Mutating a nanobody against a DUF1272 protein

The target was a small DUF1272 domain-containing protein from Pseudomonadota. The starting nanobody bound, in its model, to a site made mainly of the target's loop residues R5, E9, H10, P45, N46 and R48, along with L40 in a helix.

Target sequence: MLEMRTSCEHCAKALPMGSEEAVICSYECTFCTECAAGPLQGQCPNCRGELVRRPRRVPKDAVD

Starting nanobody: QVQLQESGGGLVQPGGSLRLSCAASGTIDHLLRMGWYRQAPGKERELVASIYLIGMTEYAESVEGRFTISRDNVKNTLYLQMNSLKPEDTAMYYCRDFRHDSWGQGTQVTVSS

A model of the two together, with the target as the first chain:
């Protein structure tokens, strides 16, 4: 299951499961888009891998 | 669970040096970003330095050039080399594992003439 961390691991900005501002690496380290574009320069500082947009989690009752 | 134990604090004169260590134990399979925080009496805990697994570092402006964070990924130990210490560096220093939001008990650093 995709891990939905709720804060940026660099700046601590809140990243609720519905946020459009979360990016992840393949190991699911989680950052905000501002940190990814700024200090992280598009690269995970733990694995050097790419940072991609985290899918928003849609609540189960909202899917119906 | 990750347990963190700081050591190396003490009393030093201005201009002196200390090296802090933080030993991690327990379930330590993903110690990614780690860092040092400090808290002076009556103030909020503030980030002093952090280091990521691949060695990217960040420092508070007030300590840049004087403090050096490093880590030994084999021993799972975090270090803070503190040089040119000033009275305003006086604080309780805490080790943090960011992924698990784990904190050590702290080690006191006191810089006074």
């Amino acid at each position: 299951m995709l891990e939905m961390r709720t804060s940026c691991e660099h700046c601590a900005k809140a990243l609720p499961m519905g946020s459009e501002e979360a990016v992840i690496c393949s190991y699911e380290c989680t950052f905000c888009t501002e940190c990814a574009a700024g200090p992280l320069q598009g690269q995970c500082p733990n694995c050097r891998g790419e940072l991609v947009r985290r899918p928003r989690r849609v609540p189960k009752d909202a899917v119906d | 669970q990750v347990q963190l134990q700081e050591s190396g604090g003490g009393l030093v004169q201005p201009g002196g040096s200390l090296r802090l260590s933080c030993a991690a134990s327990g379930t330590i399979d993903h110690l990614l970003r780690m860092g040092w925080y400090r808290q002076a009496p009556g103030k909020e805990r503030e980030l002093v330095a952090s280091i990521y697994l691949i060695g990217m570092t960040e420092y508070a402006e007030s300590v840049e050039g004087r403090f050096t964070i490093s880590r030994d990924n084999v021993k799972n130990t975090l270090y803070l080399q503190m040089n040119s210490l000033k009275p305003e560096d006086t604080a309780m220093y805490y080790c943090r594992d960011f992924r698990h939001d784990s904190w050590g008990q702290g080690t006191q650093v006191t810089v006074s003439s």

Residues are numbered sequentially along each chain, not by an antibody scheme. All structures and binding effects here were computed, and none was tested experimentally. Each variant was built on and compared with the template, meaning the best design up to that point.

1. The first mutation was Y to F at position 52 in CDR2, where the tyrosine hydrogen-bonded to target H10 and packed against H10 and P45. Predicted binding was improved, and this variant became the template. F52 kept the packing without the hydrogen bond, suggesting that the ring was the useful part and that the hydroxyl did not repay the cost of leaving water.

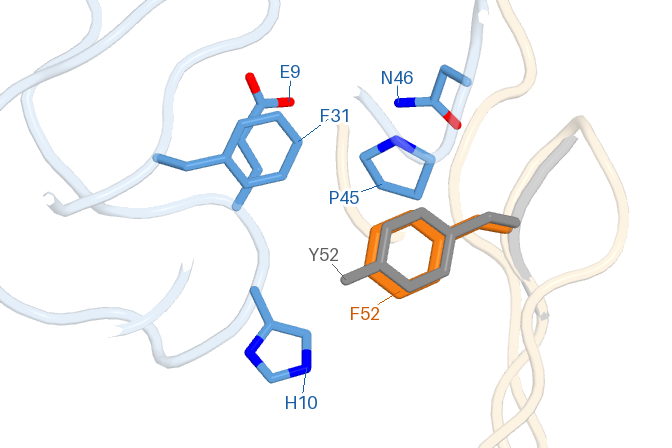
Y to F at position 52 near target H10 and P45, with the old side chain gray, the new one orange and target residues blue. Only one of the repeated predictions is pictured each time, with dashes for its possible hydrogen bonds; the discussion ignores those that don't recur across predictions.

2. This variant combined L to I at position 32 in CDR1 with R to K at position 99 in CDR3. L32 rested on target N46, while R99 lay against target R5, despite their like charges, and formed a salt bridge with E9. The predicted effect was strongly negative. No reliable binding arrangement emerged, so neither of these conservative mutations could be singled out.

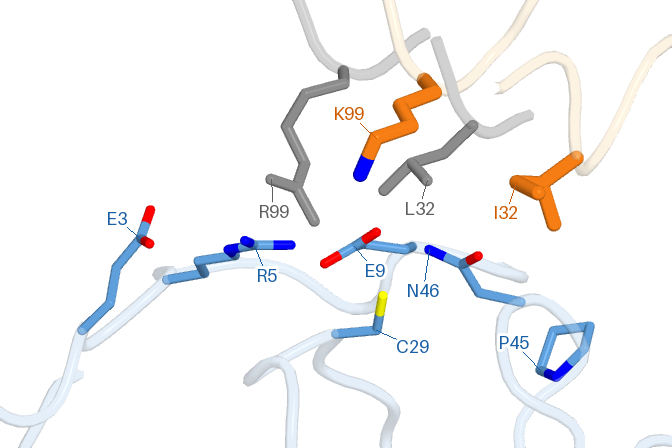
R to K at position 99 and L to I at position 32, with target R5, E9 and N46.

3. Next came L to M at position 53 in CDR2, together with R to H at position 99. L53 touched target N46 and hydrogen-bonded to it through its own backbone, and R99 met target R5 and E9. A large loss was predicted, and the model could not place the nanobody with confidence. Removal of R99, shared with the previous variant, was a plausible but unproven cause.

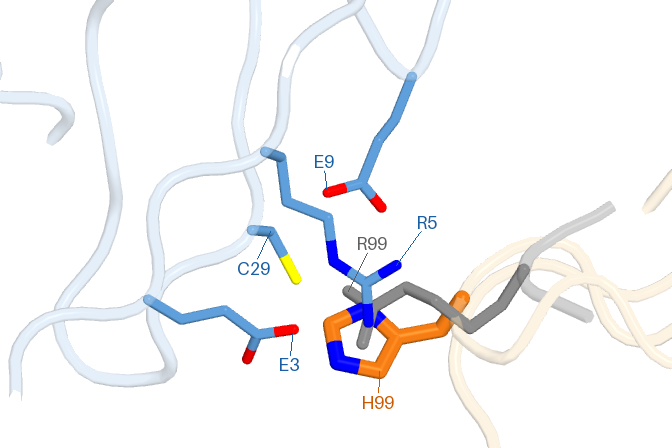
R to H at position 99, with target E3, R5, E9 and C29.

4. L to W at position 32 was paired with L to R at position 53. Both leucines packed against target N46. The variant was predicted to bind more tightly and became the template. W32 reached target Y27 and C29 as well as N46, while R53 repeated the leucine's contacts. Nanobody F52 also gained target F31 and N46, though nanobody R33 lost its hydrogen bond to the H10 backbone. Broader aromatic packing may have helped, but this variant could not divide the credit between the mutations.

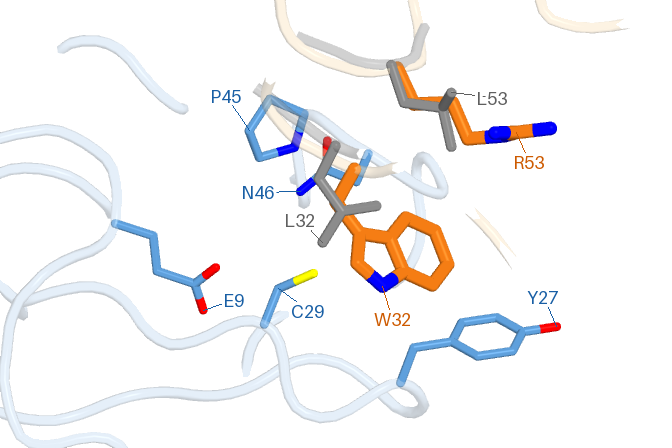
L to W at position 32 and L to R at position 53, with target Y27, C29 and N46.

5. W to Y at position 32 replaced the indole that lay across target Y27, C29 and N46. Predicted binding was reduced, so W32 stayed. Y32 no longer reached Y27, and nanobody F52 lost F31 and N46, although nanobody R33 recovered its bond to the H10 backbone. The larger tryptophan probably spanned this patch better.

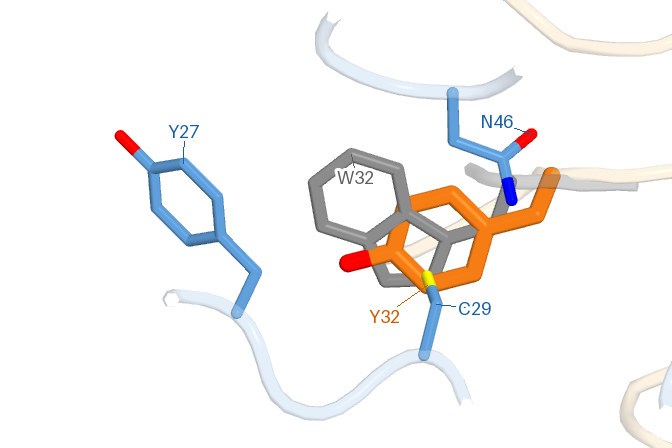
W to Y at position 32, with target Y27, C29 and N46.

6. I to D at position 54 in CDR2 changed a residue that packed against target P45, N46 and R48 and shared a backbone-to-backbone hydrogen bond with P45. Predicted binding was essentially unchanged, and the template was kept. D54 preserved the backbone bond and touched P45 and R48, but not N46. A hydrophobic side chain did not seem essential here, yet a negative charge beside R48 brought no net benefit.

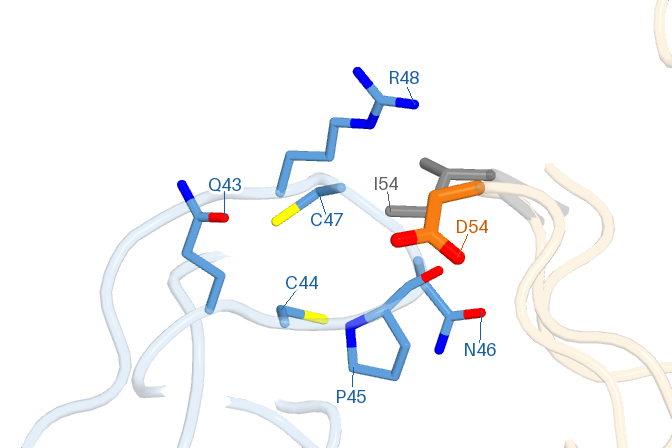
I to D at position 54, with target P45, N46 and R48.

7. I to T at position 54 came with T to A at position 57, also in CDR2. I54 sat against target P45, N46 and R48, whereas T57 had no consistent contact with the target. The predicted effect was positive, and both mutations entered the template. T54 kept the isoleucine's contacts and added a side-chain hydrogen bond to the P45 backbone. A57 stayed clear of the target, and nanobody M56 lost touch with P45. The new bond was a plausible source of the gain, though a contribution from A57 could not be excluded.

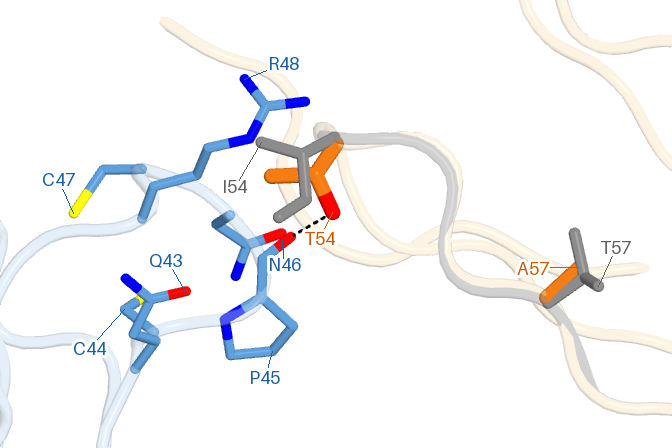
I to T at position 54 and T to A at position 57, with target P45, N46 and R48.

8. E to V at position 58 in CDR2 removed a glutamate that packed against target H10 and hydrogen-bonded to it. The result was a predicted gain, making this variant the template. V58 only grazed H10, but contacts shifted elsewhere: nanobody R33 packed against E9, M56 regained P45, and R99 hydrogen-bonded to the Y27 backbone. R99 lost its salt bridge with E9, and W32 lost C29. Removing an acid from a surface facing the acidic E9 may have let the nanobody settle more favorably.

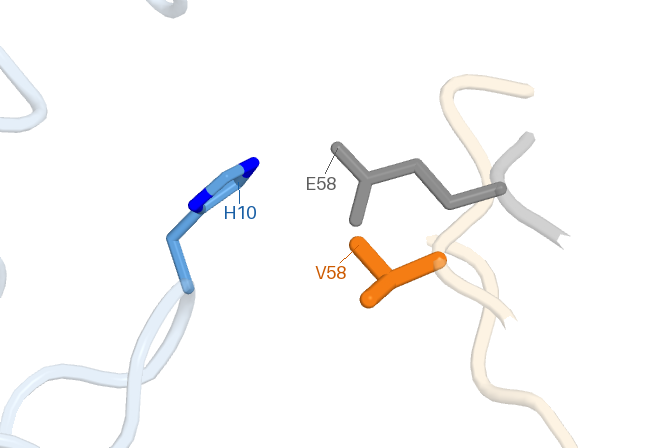
E to V at position 58, with target H10.

9. F to Y at position 52 was combined with R to S at position 99. F52 by now contacted target E9, H10, F31, P45 and N46, while R99 lay against R5 and bonded to the Y27 backbone. Predicted binding was sharply reduced. Y52 hydrogen-bonded to H10 and the E9 backbone but packed only against P45 and N46, and S99 made no lasting contact. Both mutations could have hurt, since tyrosine had already fared worse at 52 and serine was probably too short to replace arginine.

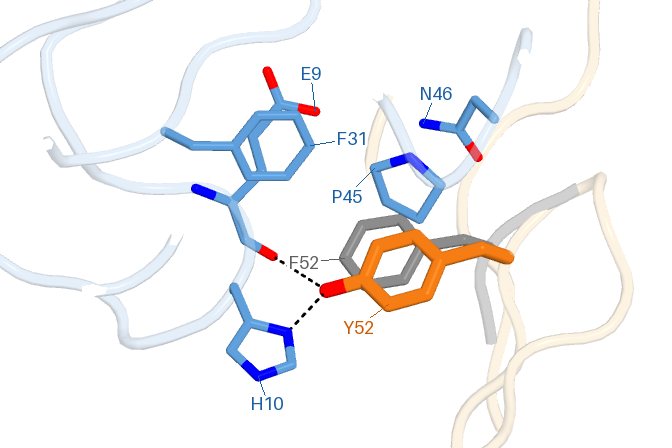
F to Y at position 52, with target E9, H10, F31, P45 and N46.

10. R to D at position 33 in CDR1 reversed the charge of a residue that packed against target E9 and hydrogen-bonded to its backbone. This variant was predicted to bind much more weakly. D33 packed and hydrogen-bonded with target N46 instead, but its negative charge sat close to E9. Nanobody M56 lost P45 and R99 lost its packing with R5. Repulsion from E9 likely outweighed the new contacts, including those of nanobody W32 with C29 and C47.

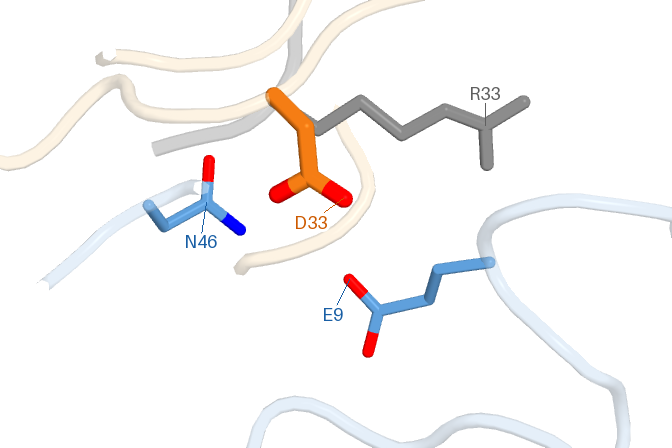
R to D at position 33, with target E9 and N46.

11. R to K at position 33 put a different basic side chain in place of the arginine lying against target E9. Predicted binding was about the same, and R33 was retained. K33 kept the hydrogen bond to the E9 backbone without the packing. Together with the aspartate result, this suggested that charge and hydrogen bonding mattered more here than exact shape.

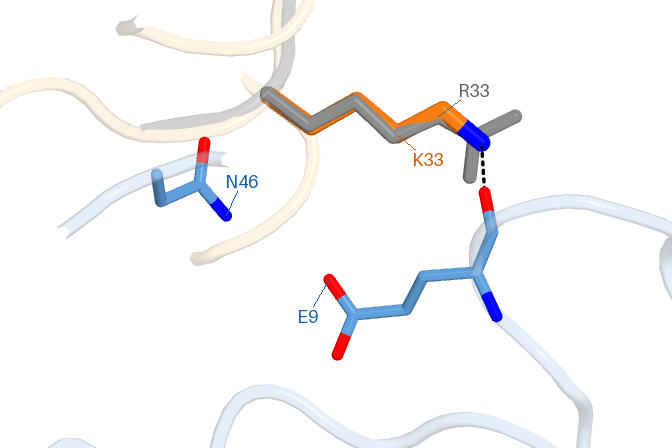
R to K at position 33, with target E9 and N46.

12. R to Y at position 33 accompanied T to L at position 54. R33 contacted target E9, and T54 bonded to the P45 backbone while touching P45, N46 and R48. The pair was expected to hurt considerably. Y33 reproduced the arginine's contacts without its charge, L54 kept the packing and backbone bond without the side-chain hydrogen bond, and nanobody M56 lost P45. Either the missing charge or the missing hydroxyl could have been responsible.

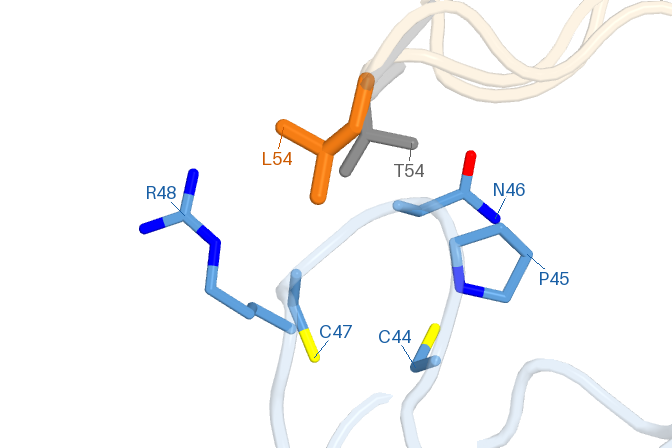
T to L at position 54, with target P45, N46 and R48.

13. F to W at position 52 enlarged the ring nestled among target E9, H10, F31, P45 and N46. A large predicted loss followed. W52 still touched H10, P45 and N46 but missed E9 and F31, and nanobody R33 no longer packed against E9. The space seemed to suit a plain phenyl ring better than one with added bulk or a hydroxyl.

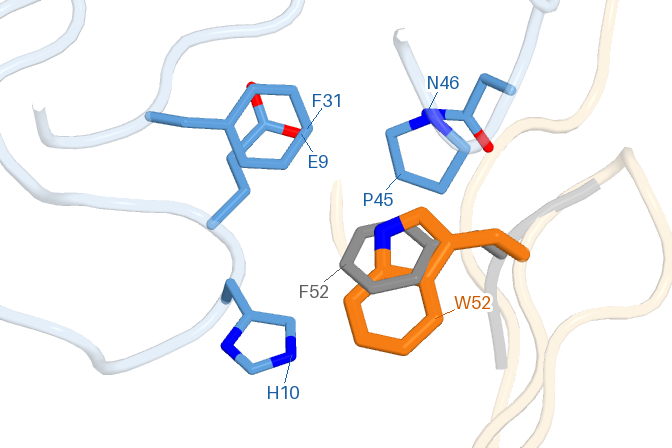
F to W at position 52, with target E9, H10, F31, P45 and N46.

14. R to L at position 53 was made alongside M to I at position 56 in CDR2. R53 packed against target N46 and bonded to it through its backbone, and M56 lay on L40 and P45. The predicted effect was strongly negative. L53 kept the N46 contacts, but I56 only brushed H10, L40 and P45, and nanobody R99 lost its packing with R5. The shorter, branched isoleucine may have lacked methionine's reach, although either mutation could have contributed.

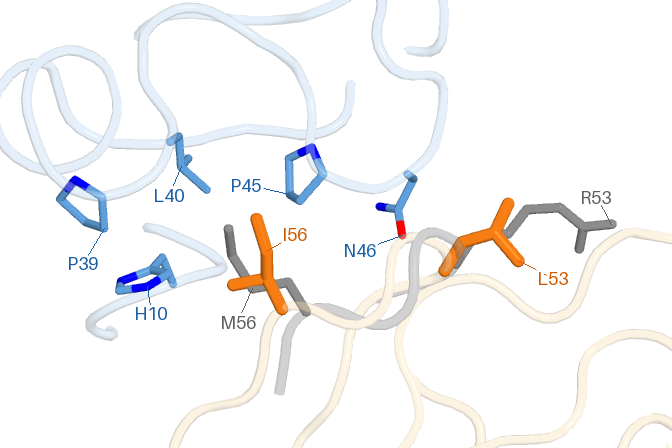
M to I at position 56 and R to L at position 53, with target L40, P45 and N46.

15. T to Q at position 54 lengthened the side chain that hydrogen-bonded to the target's P45 backbone. No real change in binding was predicted, so T54 remained. Q54 kept the packing and the backbone-to-backbone bond, while its side chain bonded to the N46 backbone instead. One hydrogen bond to this target loop apparently substituted for another.

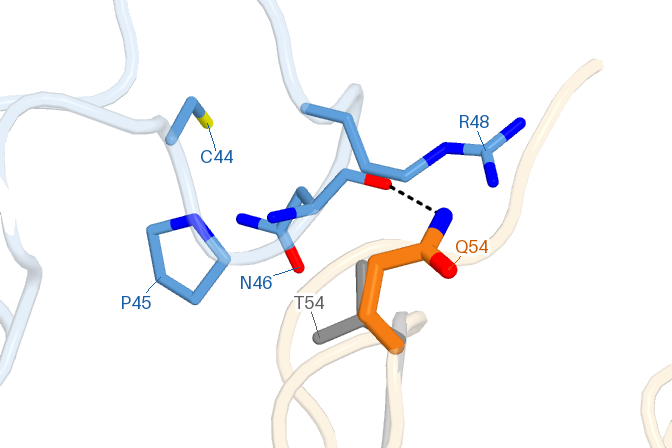
T to Q at position 54, with target P45, N46 and R48.

16. R to H at position 53 placed a shorter, mostly neutral side chain where arginine met target N46. Predicted binding was reduced. H53 kept both the packing and the backbone hydrogen bond, so the contacts did not explain the loss.

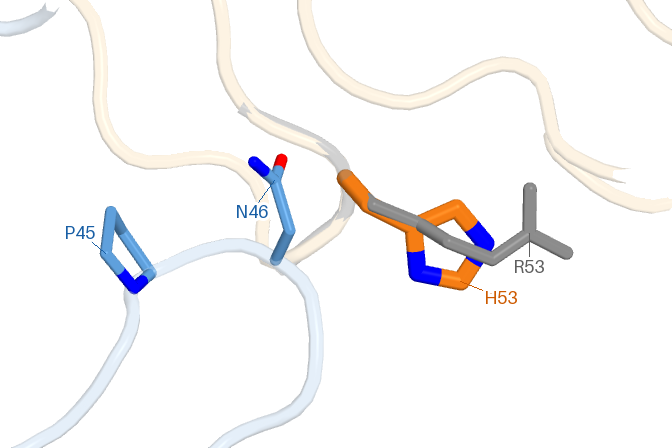
R to H at position 53, with target P45 and N46.

17. R to L at position 53, this time alone, again replaced the arginine against target N46. The variant was predicted to bind more weakly. L53 made the same contacts, so arginine's advantage may have come from its charge or length. The loss was smaller than in variant 14, implying that the isoleucine at 56 had done additional harm there.

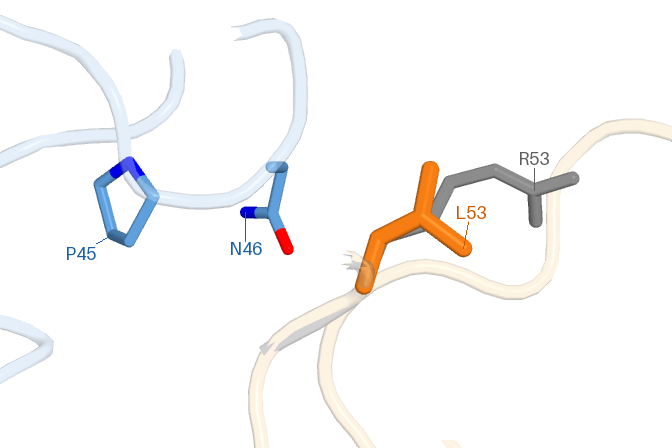
R to L at position 53, with target P45 and N46.

18. R to N at position 53 put a short amide in place of the arginine beside target N46. The mutation was expected to hurt badly. N53 added a hydrogen bond to the N46 backbone, but nanobody M56 lost P45 and R99 lost both its R5 packing and its Y27 bond. The local bond may have come at the price of a poorer overall fit.

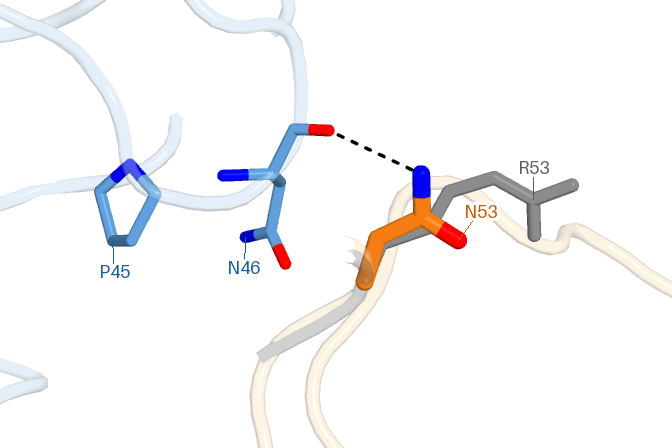
R to N at position 53, with target P45 and N46.

The best design overall was variant 8, which was predicted to bind far more tightly than the starting nanobody and had a confidently modeled interface. It carried L to W at position 32, Y to F at 52, L to R at 53, I to T at 54, T to A at 57 and E to V at 58.

Final nanobody: QVQLQESGGGLVQPGGSLRLSCAASGTIDHLWRMGWYRQAPGKERELVASIFRTGMAVYAESVEGRFTISRDNVKNTLYLQMNSLKPEDTAMYYCRDFRHDSWGQGTQVTVSS

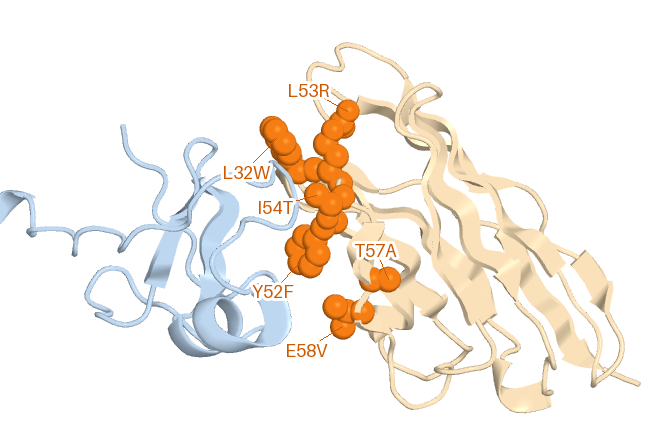
The final complex, with the target pale blue, the nanobody pale orange and side chains that differ from the start as orange spheres.

For this target, the predictions favored a nanobody that gripped the P45 and N46 loop with CDR2, supported by CDR1 and CDR3. They preferred phenylalanine at 52, among target E9, H10, F31, P45 and N46, and tryptophan at 32, across Y27 and N46. Position 54 did best with threonine or glutamine, polar side chains able to bond to the loop's backbone, and position 56 with a long, flexible methionine on L40 and P45. Arginine or lysine suited position 33 beside E9, and arginine led at 53 for reasons the contacts left unclear. Arginine at 99 seemed worth keeping, although it was never mutated alone.

The predictions argued against an acid at 33, glutamate rather than valine at 58, a larger or hydroxylated ring at 52, a smaller ring at 32, shorter side chains at 53 and probably isoleucine at 56. An extra hydrogen bond was no guarantee of a predicted gain, particularly when packing was lost elsewhere.